Scientist: The surface this antibody Fv covers is mostly helical, with an acidic stretch beside a run of lysines and arginines and a methionine. It belongs to a putative Fis-like DNA-binding protein from Gammaproteobacteria.

The target is: MSPTLNRSQQETQLEPLGHGTLRDHVDRALANYFAHLDGHPVDNVYELVLSEIEPPLLERVLKFTNRNQTKASAILGLNRGTLRKKLKMYGLLT

The starting Fv is: VH: QVQLVQSGAEVKKPGASVKVSCKAFGYSFLRNLYHWVRQAPGQGLEWVGWILPIEGGTNYAQKFQGRVTMTRDTSISTAYMELSRLRSDDTAVYYCARDPLDSDDELIWGQGTMVTVSS VL: DIQMTQSPSSVSASVGDRVTIACRASESIDDELNWYQQRPGKAPQLLIYAATSLQSGVPSRFSGSGSGTDFTLTINSLQPEDFATYYCQQKDKIPYTFGGGTKLEIK

Co-folded model of the target and the binder:
């Protein structure tokens, strides 16, 4: 990462999609997470990250399919039963 | 190999509380639902509720709402069910069951904990 | 609550027989149905999930069918180790209710 004052000085727009990749946003979030541990132990970070990413992923695919769960499961590459379990847990069922 | 080990049998008087533990052995604790199911002697199965350890979210059957509390301690991979204001018809074997969030198979049951409520 | 009605409550059969156990939901649960086997003195074990899918390690003589409100567990060529009580459970809406059970006795 080159030090780019232009990226760090860009005003954060309410539509951040044009200001970095998903990878960039995850990296920034994790840098902040590790910086604020305050000596607390760290474990299960993979599971934590998955549980932060899945709700917005599922919600966006549901919106894209007009809440058609069969189409959503196909787009996500998940079994329908697995999709429904995640939706129930995250409170995303209609 | 994933395994669920529950706490030992309990004998309680009416009006008391009981707290049953369910320790998970394996690499993944957080991304599993832990169901609690009970079975009175000679009777069928009754779903009590679930807890999801990653956020501590719970859902209880309405019958138990206000008497049951499900918690977890992520540092020791253990789920708990506490049932208060016990009465004789709460006598049952209490099972925990692990239900992986990311698959529909591999549901695993603990060995059960007998809770006896008698005067 | 969704009521799960299981029939028969008990059945007696011989080794080699075909046994069919029915489960009916009081409203549609799509395919959100599990079947469990409970041997005497043991915890239940998952046999079938999503109405028709076999749990890993379950013998192929077990099969599930149905959707909506009417479901069936079939055991082809009954074996002595199949002596147990069988339960259905809906997993569509909380509380995740069970059927009353079917006790299978081998003659």
């Amino acid at each position: 990462m080159s030090p780019t004052l232009n990226r760090s000085q860009q005003e954060t727009q309410l539509e951040p999609l044009g200001h970095g990749t998903l990878r960039d946003h995850v990296d920034r979030a994790l840098a902040n997470y590790f910086a604020h541990l305050d000596g607390h132990p760290v474990d299960n970070v993979y599971e934590l990250v998955l549980s932060e990413i899945e709700p917005p992923l599922l919600e966006r695919v549901l919106k894209f399919t007009n809440r058609n769960q069969t189409k959503a499961s196909a787009i996500l590459g998940l079994n329908r039963g697995t999709l429904r379990k995640k939706l129930k847990m995250y409170g995303l069922l209609t | 190999q994933v395994q669920l080990v529950q706490s030992g049998a309990e004998v309680k008087k009416p009006g008391a509380s009981v707290k049953v533990s369910c320790k998970a052995f394996g690499y993944s604790f957080l991304r599993n639902l832990y169901h609690w199911v009970r079975q009175a002697p000679g009777q069928g199965l009754e779903w009590v509720g679930w807890i999801l350890p990653i956020e501590g979210g719970t859902n209880y059957a309405q019958k138990f709402q206000g008497r049951v509390t499900m918690t977890r301690d992520t540092s020791i991979s253990t789920a708990y069910m506490e049932l208060s204001r016990l009465r004789s018809d709460d006598t049952a074997v209490y099972y925990c069951a692990r239900d992986p969030l990311d698959s529909d198979d591999e549901l695993i049951w603990g060995q059960g904990t007998m809770v006896t409520v008698s005067s | 609550d969704i009521q799960m009605t299981q029939s028969p409550s008990s059945v007696s059969a011989s080794v080699g027989d075909r046994v069919t156990i029915a489960c009916r939901a009081s409203e549609s649960i799509d395919d959100e149905l599990n079947w469990y086997q409970q041997r005497p003195g043991k915890a239940p074990q998952l046999l079938i999930y999503a109405a028709t899918s076999l749990q890993s390690g379950v013998p192929s003589r077990f099969s599930g069918s149905g959707s909506g409100t009417d479901f069936t567990l079939t055991i082809n060529s009954l074996q002595p180790e199949d002596f147990a009580t069988y339960y259905c459970q809906q997993k569509d809406k909380i509380p995740y209710t069970f059927g009353g059970g079917t006790k299978l006795e081998i003659k």

Numbering runs sequentially along each chain, with no antibody scheme. How do the two meet?

Colleague: Every structure and outcome here is computed, and none is measured. The first two VH loops lie over target E47 and M89. CDR-H3 meets target K85 and K86, while acidic VL residues pair with target R80 and R84. Each trial edits the best design so far, the parent sequence.

Scientist: What does VH D104E do? That CDR-H3 aspartate touches target G81, hydrogen-bonds to the T82 backbone and forms a salt bridge with K85.

Colleague: Predicted affinity is about unchanged, so the parent sequence stays. The glutamate bonds to the backbone of target G81 and T82 but loses the K85 bridge, perhaps an even trade.

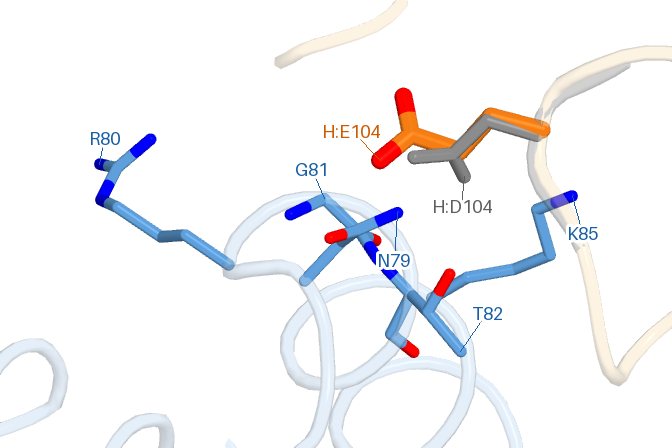
VH D104E is shown with the old side chain gray, the new one orange, and target residues including G81, T82 and K85 blue. Dashes in these pictures mark polar contacts in a single prediction; some don't hold up in repeat predictions, and the text doesn't count them.

Scientist: And VH D102N? This aspartate pairs with target K86 but also sits near the like charge of E54.

Colleague: It is predicted to bind far worse, and the complex cannot be modelled reliably. Asparagine keeps the shape without the charge, so the attraction to K86 probably outweighs any repulsion from E54.

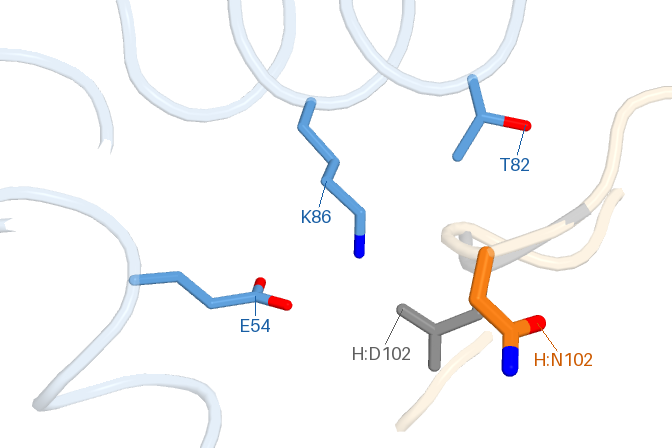
VH D102N is laid onto the parent pose beside target E54, T82 and K86.

Scientist: What about VH Y27R, F29L and R31A in CDR-H1? Y27 has no stable contact and F29 grazes target E47. R31 lies against target E47 and L50, bonds to S51 and pairs with E54.

Colleague: Predicted affinity decreases sharply, with no dependable pose. Losing the arginine's contacts is a plausible cause, though the other edits could disturb the loop.

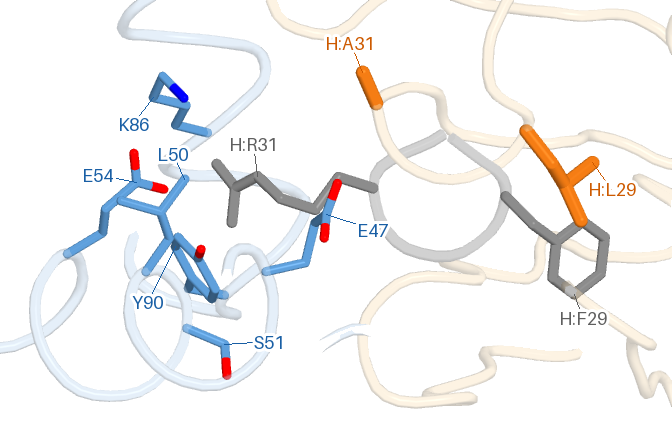
VH R31A and F29L appear with target residues including E47, L50, S51 and E54.

Scientist: Take VH L52Y with VL D30E. The CDR-H2 leucine rests on target M89, and the CDR-L1 aspartate pairs with target R80.

Colleague: This design is predicted to bind better, and both edits enter the parent sequence. The tyrosine keeps M89 and adds a hydrogen bond to target S51, while the glutamate keeps R80. VH L33 also reaches M89, and VH D104 gains a bond to target T82. A broad ring may suit the methionine, but this trial cannot separate the edits.

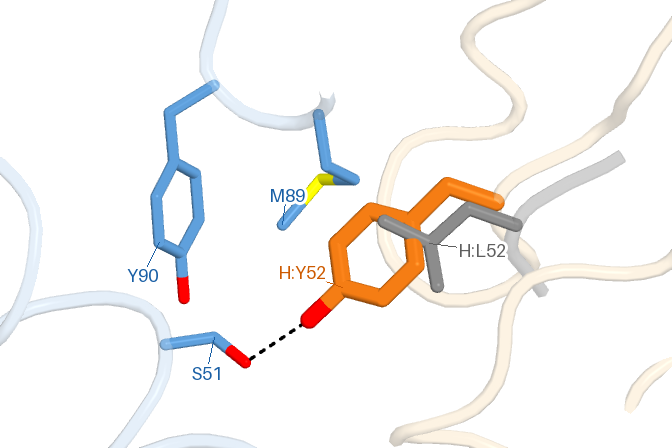
VH L52Y is shown with target S51, M89 and Y90.

Scientist: How does VH L101F fare? That CDR-H3 leucine sits against target K85, K86 and M89.

Colleague: Predicted affinity increases, and the edit is carried forward. Phenylalanine retains those contacts and reaches target Y90. VH R31 and Y52 lose their bonds to target S51, and VH L33 leaves M89, so the wider nonpolar contact seems to more than compensate.

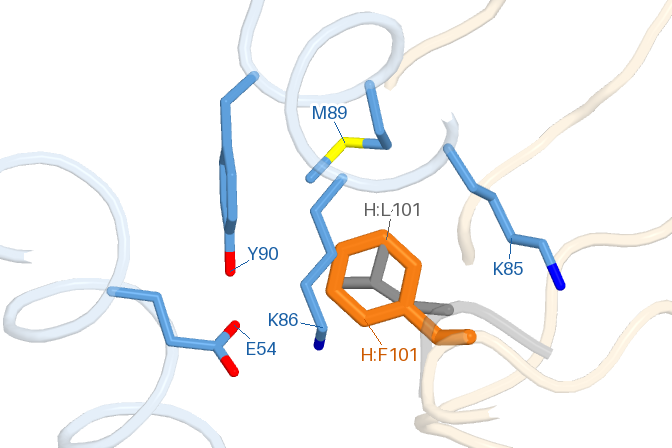
VH L101F appears among target E54, K85, K86, M89 and Y90.

Scientist: What happens with VH S28T, R31F and Y52R? S28 now only brushes target E47, R31 touches L50 and pairs with E47 and E54, and Y52 rests on M89.

Colleague: The variant is predicted to bind far worse, and its placement is uncertain. Phenylalanine cannot replace the salt bridges, and arginine puts a charge beside the methionine. Either could be responsible.

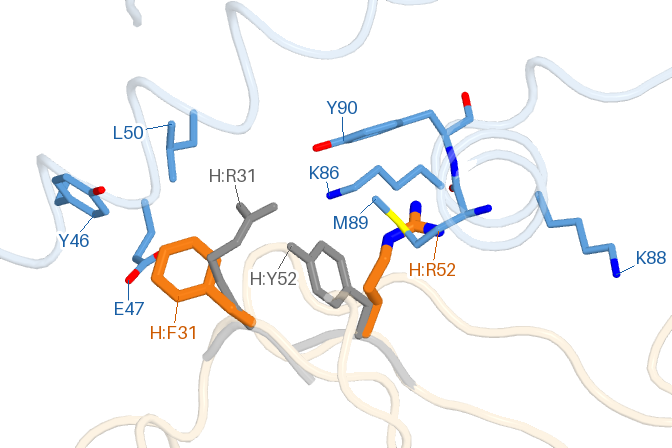
VH R31F and Y52R are laid onto the parent pose near target E47, L50 and M89.

Scientist: And VH F101G with VL D31Q? The ring spans target K85, K86, M89 and Y90, and the aspartate pairs with target R80.

Colleague: There is a large decrease in predicted affinity, and no trustworthy pose emerges. Glycine removes the side chain and glutamine removes the charge, so both sites may suffer.

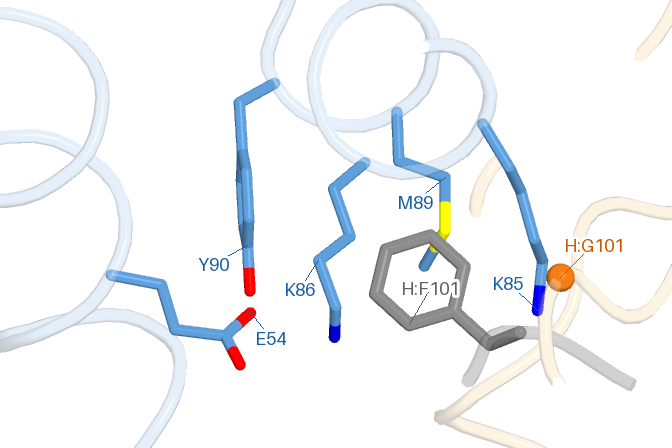
VH F101G is shown with target E54, K85, K86, M89 and Y90.

Scientist: Consider VH Y52G with VL Y96W. The VH tyrosine lies on target M89, while the CDR-L3 one scarcely reaches target K88.

Colleague: That pair is predicted to bind much worse, with no reliable structure to inspect. Glycine presumably gives up the methionine contact, although the bulkier tryptophan might also fit poorly.

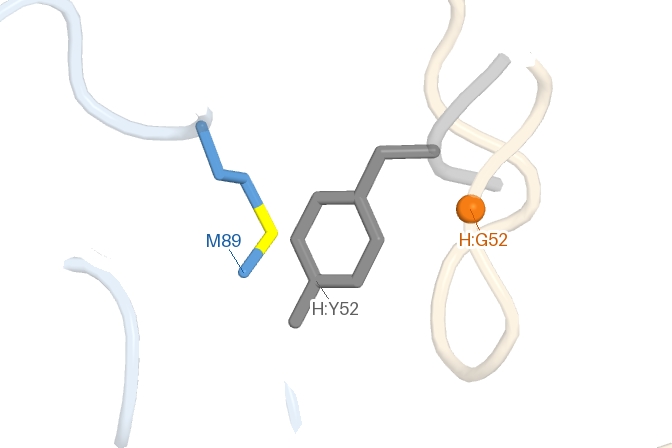
VH Y52G is shown beside target M89.

Scientist: What about VH Y52L alone, putting the original leucine back against target M89?

Colleague: Predicted affinity decreases greatly. Leucine still touches M89, while VH D104 trades a bond to target T82 for a bridge to K85. This isolates the tyrosine as valuable in the current parent sequence, though the contacts do not explain so large an effect.

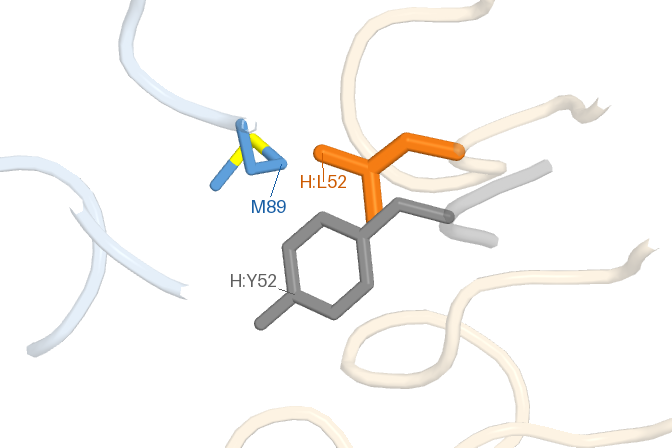
VH Y52L is shown beside target M89.

Scientist: How about VH F101Q with VL D31W? Again, the old residues meet the target's K85, K86, M89 and Y90 patch and its R80, respectively.

Colleague: The design is predicted to bind far worse, and no pose is convincing. Glutamine is probably a poor substitute for a nonpolar ring, and tryptophan cannot form a salt bridge. Their separate costs are unknown.

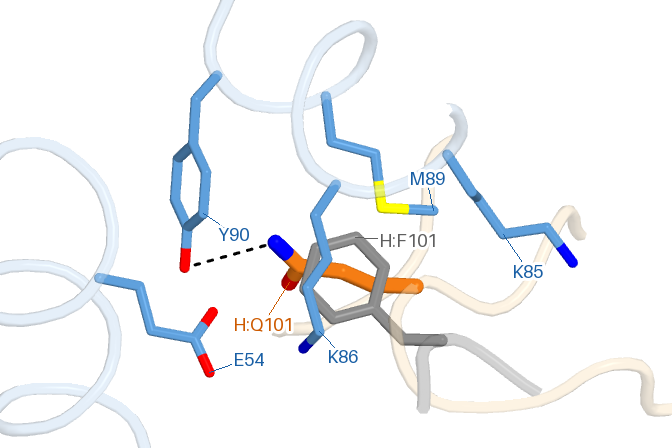
VH F101Q appears with target E54, K85, K86, M89 and Y90.

Scientist: What do VH I54S, VH G57K and VL E30D do together? I54 lies against target E47, G57 has no lasting contact, and E30 pairs with target R80.

Colleague: Predicted affinity increases, and all three join the parent sequence, restoring the starting VL. The serine hydrogen-bonds to target E47, as VH Y52 now does, and VH R31 reaches target Y46. The lysine lies along target M89 and bonds to its backbone, while the aspartate holds R80. A hydroxyl plausibly suits E47 better than isoleucine does, but no single edit can take the credit.

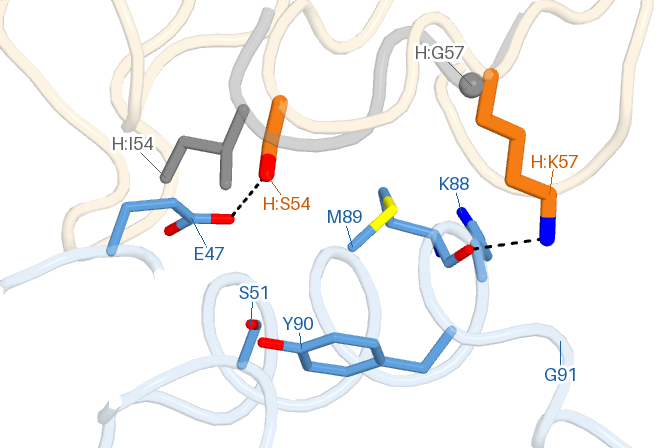
VH I54S and G57K are shown with target residues including E47, S51 and M89.

Scientist: And VH L30H with S54T? The leucine touches target N44 and E47, and the serine bonds to E47.

Colleague: It is predicted to bind about as well, so the parent sequence is retained. Threonine preserves the E47 bond, and histidine bonds to N44 but leaves E47. The gain and loss may cancel.

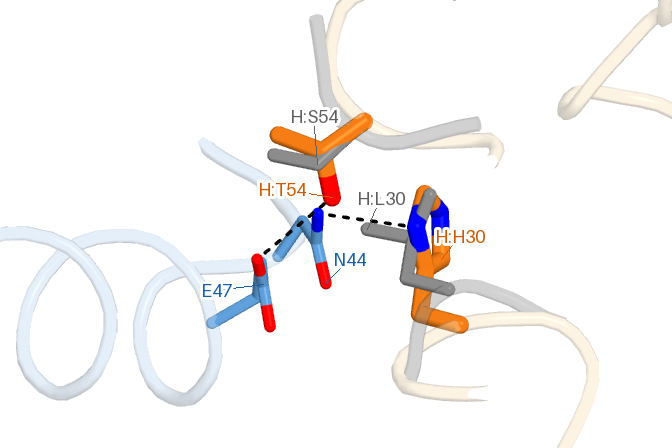
VH L30H and S54T appear beside target N44 and E47.

Scientist: Take VH S54Y, P100Y and F101Y. S54 bonds to target E47, P100 makes a backbone bond to K85, and F101 covers K85, K86, M89 and Y90.

Colleague: Predicted affinity decreases steeply. Y54 shifts to target L48 and S51, and Y100 keeps the backbone bond. Y101 bonds to target E54 but loses K85 and Y90, and VH R31 loses its E47 bridge. The added bulk may unsettle both patches.

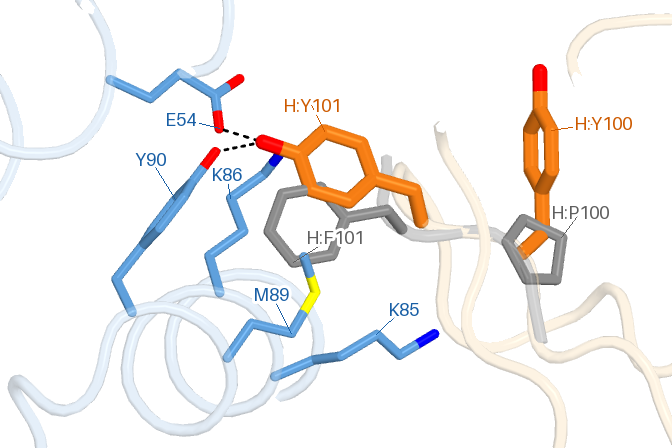
VH F101Y and P100Y are shown with target E54, K85, K86, M89 and Y90.

Scientist: What of VH R31F with S54H? The arginine touches target Y46 and L50 and pairs with E47 and E54, and the serine bonds to E47.

Colleague: This variant is predicted to bind far worse. Phenylalanine touches only E47, histidine just grazes target S51, and VH Y52 loses E47. Stripping the acidic stretch of polar partners is the likely cost, despite a new bond from VL Y96 to target K88.

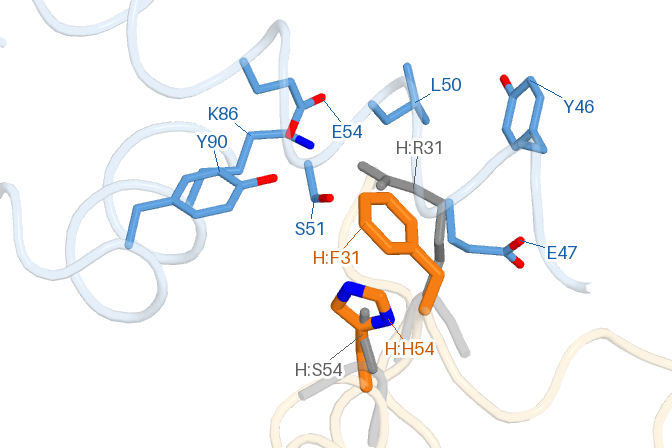
VH R31F and S54H appear with target residues including Y46, E47, S51 and E54.

Scientist: How does VH F101I with D104E fare? The ring covers target K85, K86, M89 and Y90, and the aspartate touches target G81 and bonds to T82.

Colleague: It is predicted to bind worse. Isoleucine keeps that patch except for Y90, glutamate retains only G81, and VH W50 and K57 no longer press against M89. Isoleucine's shorter reach may matter, but so may the lost T82 bonds.

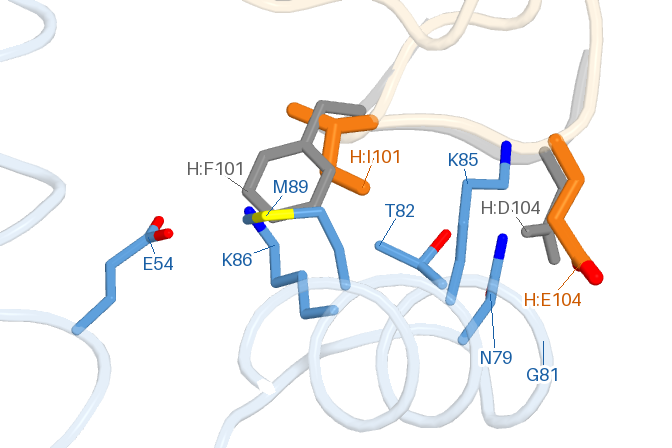
VH F101I and D104E are shown with target residues including G81, T82, K85 and M89.

Scientist: And VH K57Y with P100D? The lysine touches target M89 and bonds to its backbone, and the proline has its backbone bond to target K85.

Colleague: Predicted affinity decreases by a wide margin. The tyrosine finds no stable contact, the aspartate keeps the backbone bond, and VH S54 loses its bond to target E47. The lost CDR-H2 contacts could explain this, as could a looser CDR-H3 without proline.

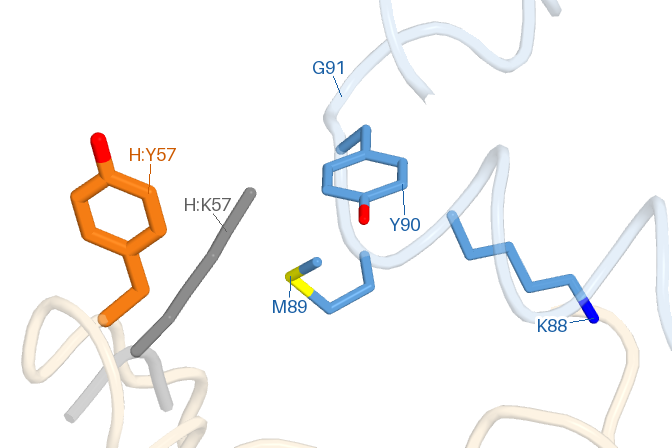
VH K57Y is shown near target K88, M89, Y90 and G91.

Scientist: What about VH Y52L, VH P100N and VL K93R? Y52 bonds to target E47 and rests on M89, P100 bonds to K85, and K93 has no persistent contact.

Colleague: The combination is predicted to bind much worse. Leucine keeps M89 but loses E47, asparagine keeps the backbone bond, and arginine finds no steady partner. That fits the earlier cost of Y52L alone, though the other edits may contribute.

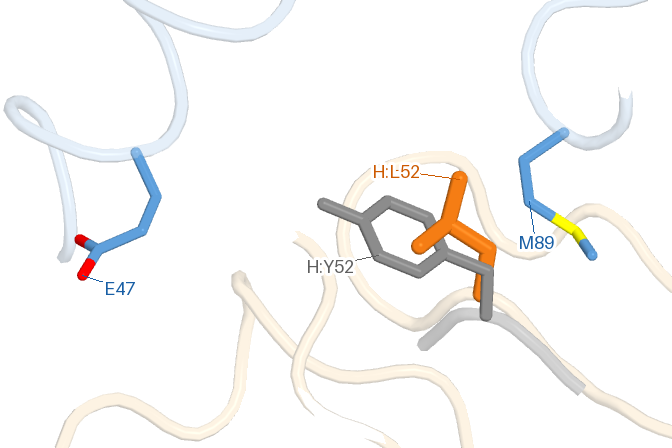
VH Y52L appears with target E47 and M89.

Scientist: Which design comes out best overall?

Colleague: The one carrying VH L52Y, I54S, G57K and L101F with the starting VL. It is predicted to bind far better than the starting Fv, and its interface is modelled with confidence.

Its sequence is: VH: QVQLVQSGAEVKKPGASVKVSCKAFGYSFLRNLYHWVRQAPGQGLEWVGWIYPSEGKTNYAQKFQGRVTMTRDTSISTAYMELSRLRSDDTAVYYCARDPFDSDDELIWGQGTMVTVSS VL: DIQMTQSPSSVSASVGDRVTIACRASESIDDELNWYQQRPGKAPQLLIYAATSLQSGVPSRFSGSGSGTDFTLTINSLQPEDFATYYCQQKDKIPYTFGGGTKLEIK

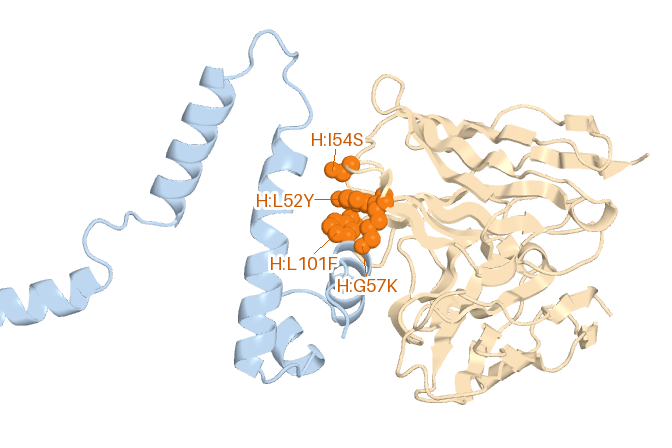
The whole final complex shows the target pale blue and the binder pale orange, with side chains that differ from the start as orange spheres.

Scientist: So what does this target want from a binder?

Colleague: The predictions favor aromatic rings around target M89: phenylalanine at VH 101, reaching Y90, and tyrosine at VH 52. They also favor a negative charge at VH 102, facing target K86. Single edits support each of these.

The rest is inferred from contacts and combined edits. The acidic stretch around target E47 and E54 appears to suit arginine at VH 31 and a small hydroxyl side chain at VH 54. Lysine at VH 57 reaches the target M89 backbone. Acids at VH 99 and VL 30, 31, 32 and 92 complement target K85, R80 and R84, while an acid at VH 104 meets G81 and T82.

The predictions argue against neutralizing VH D102 or shrinking either ring. More tentatively, they disfavor replacing VH R31, VH P100 or VL D31, or putting a bulky ring at VH 54.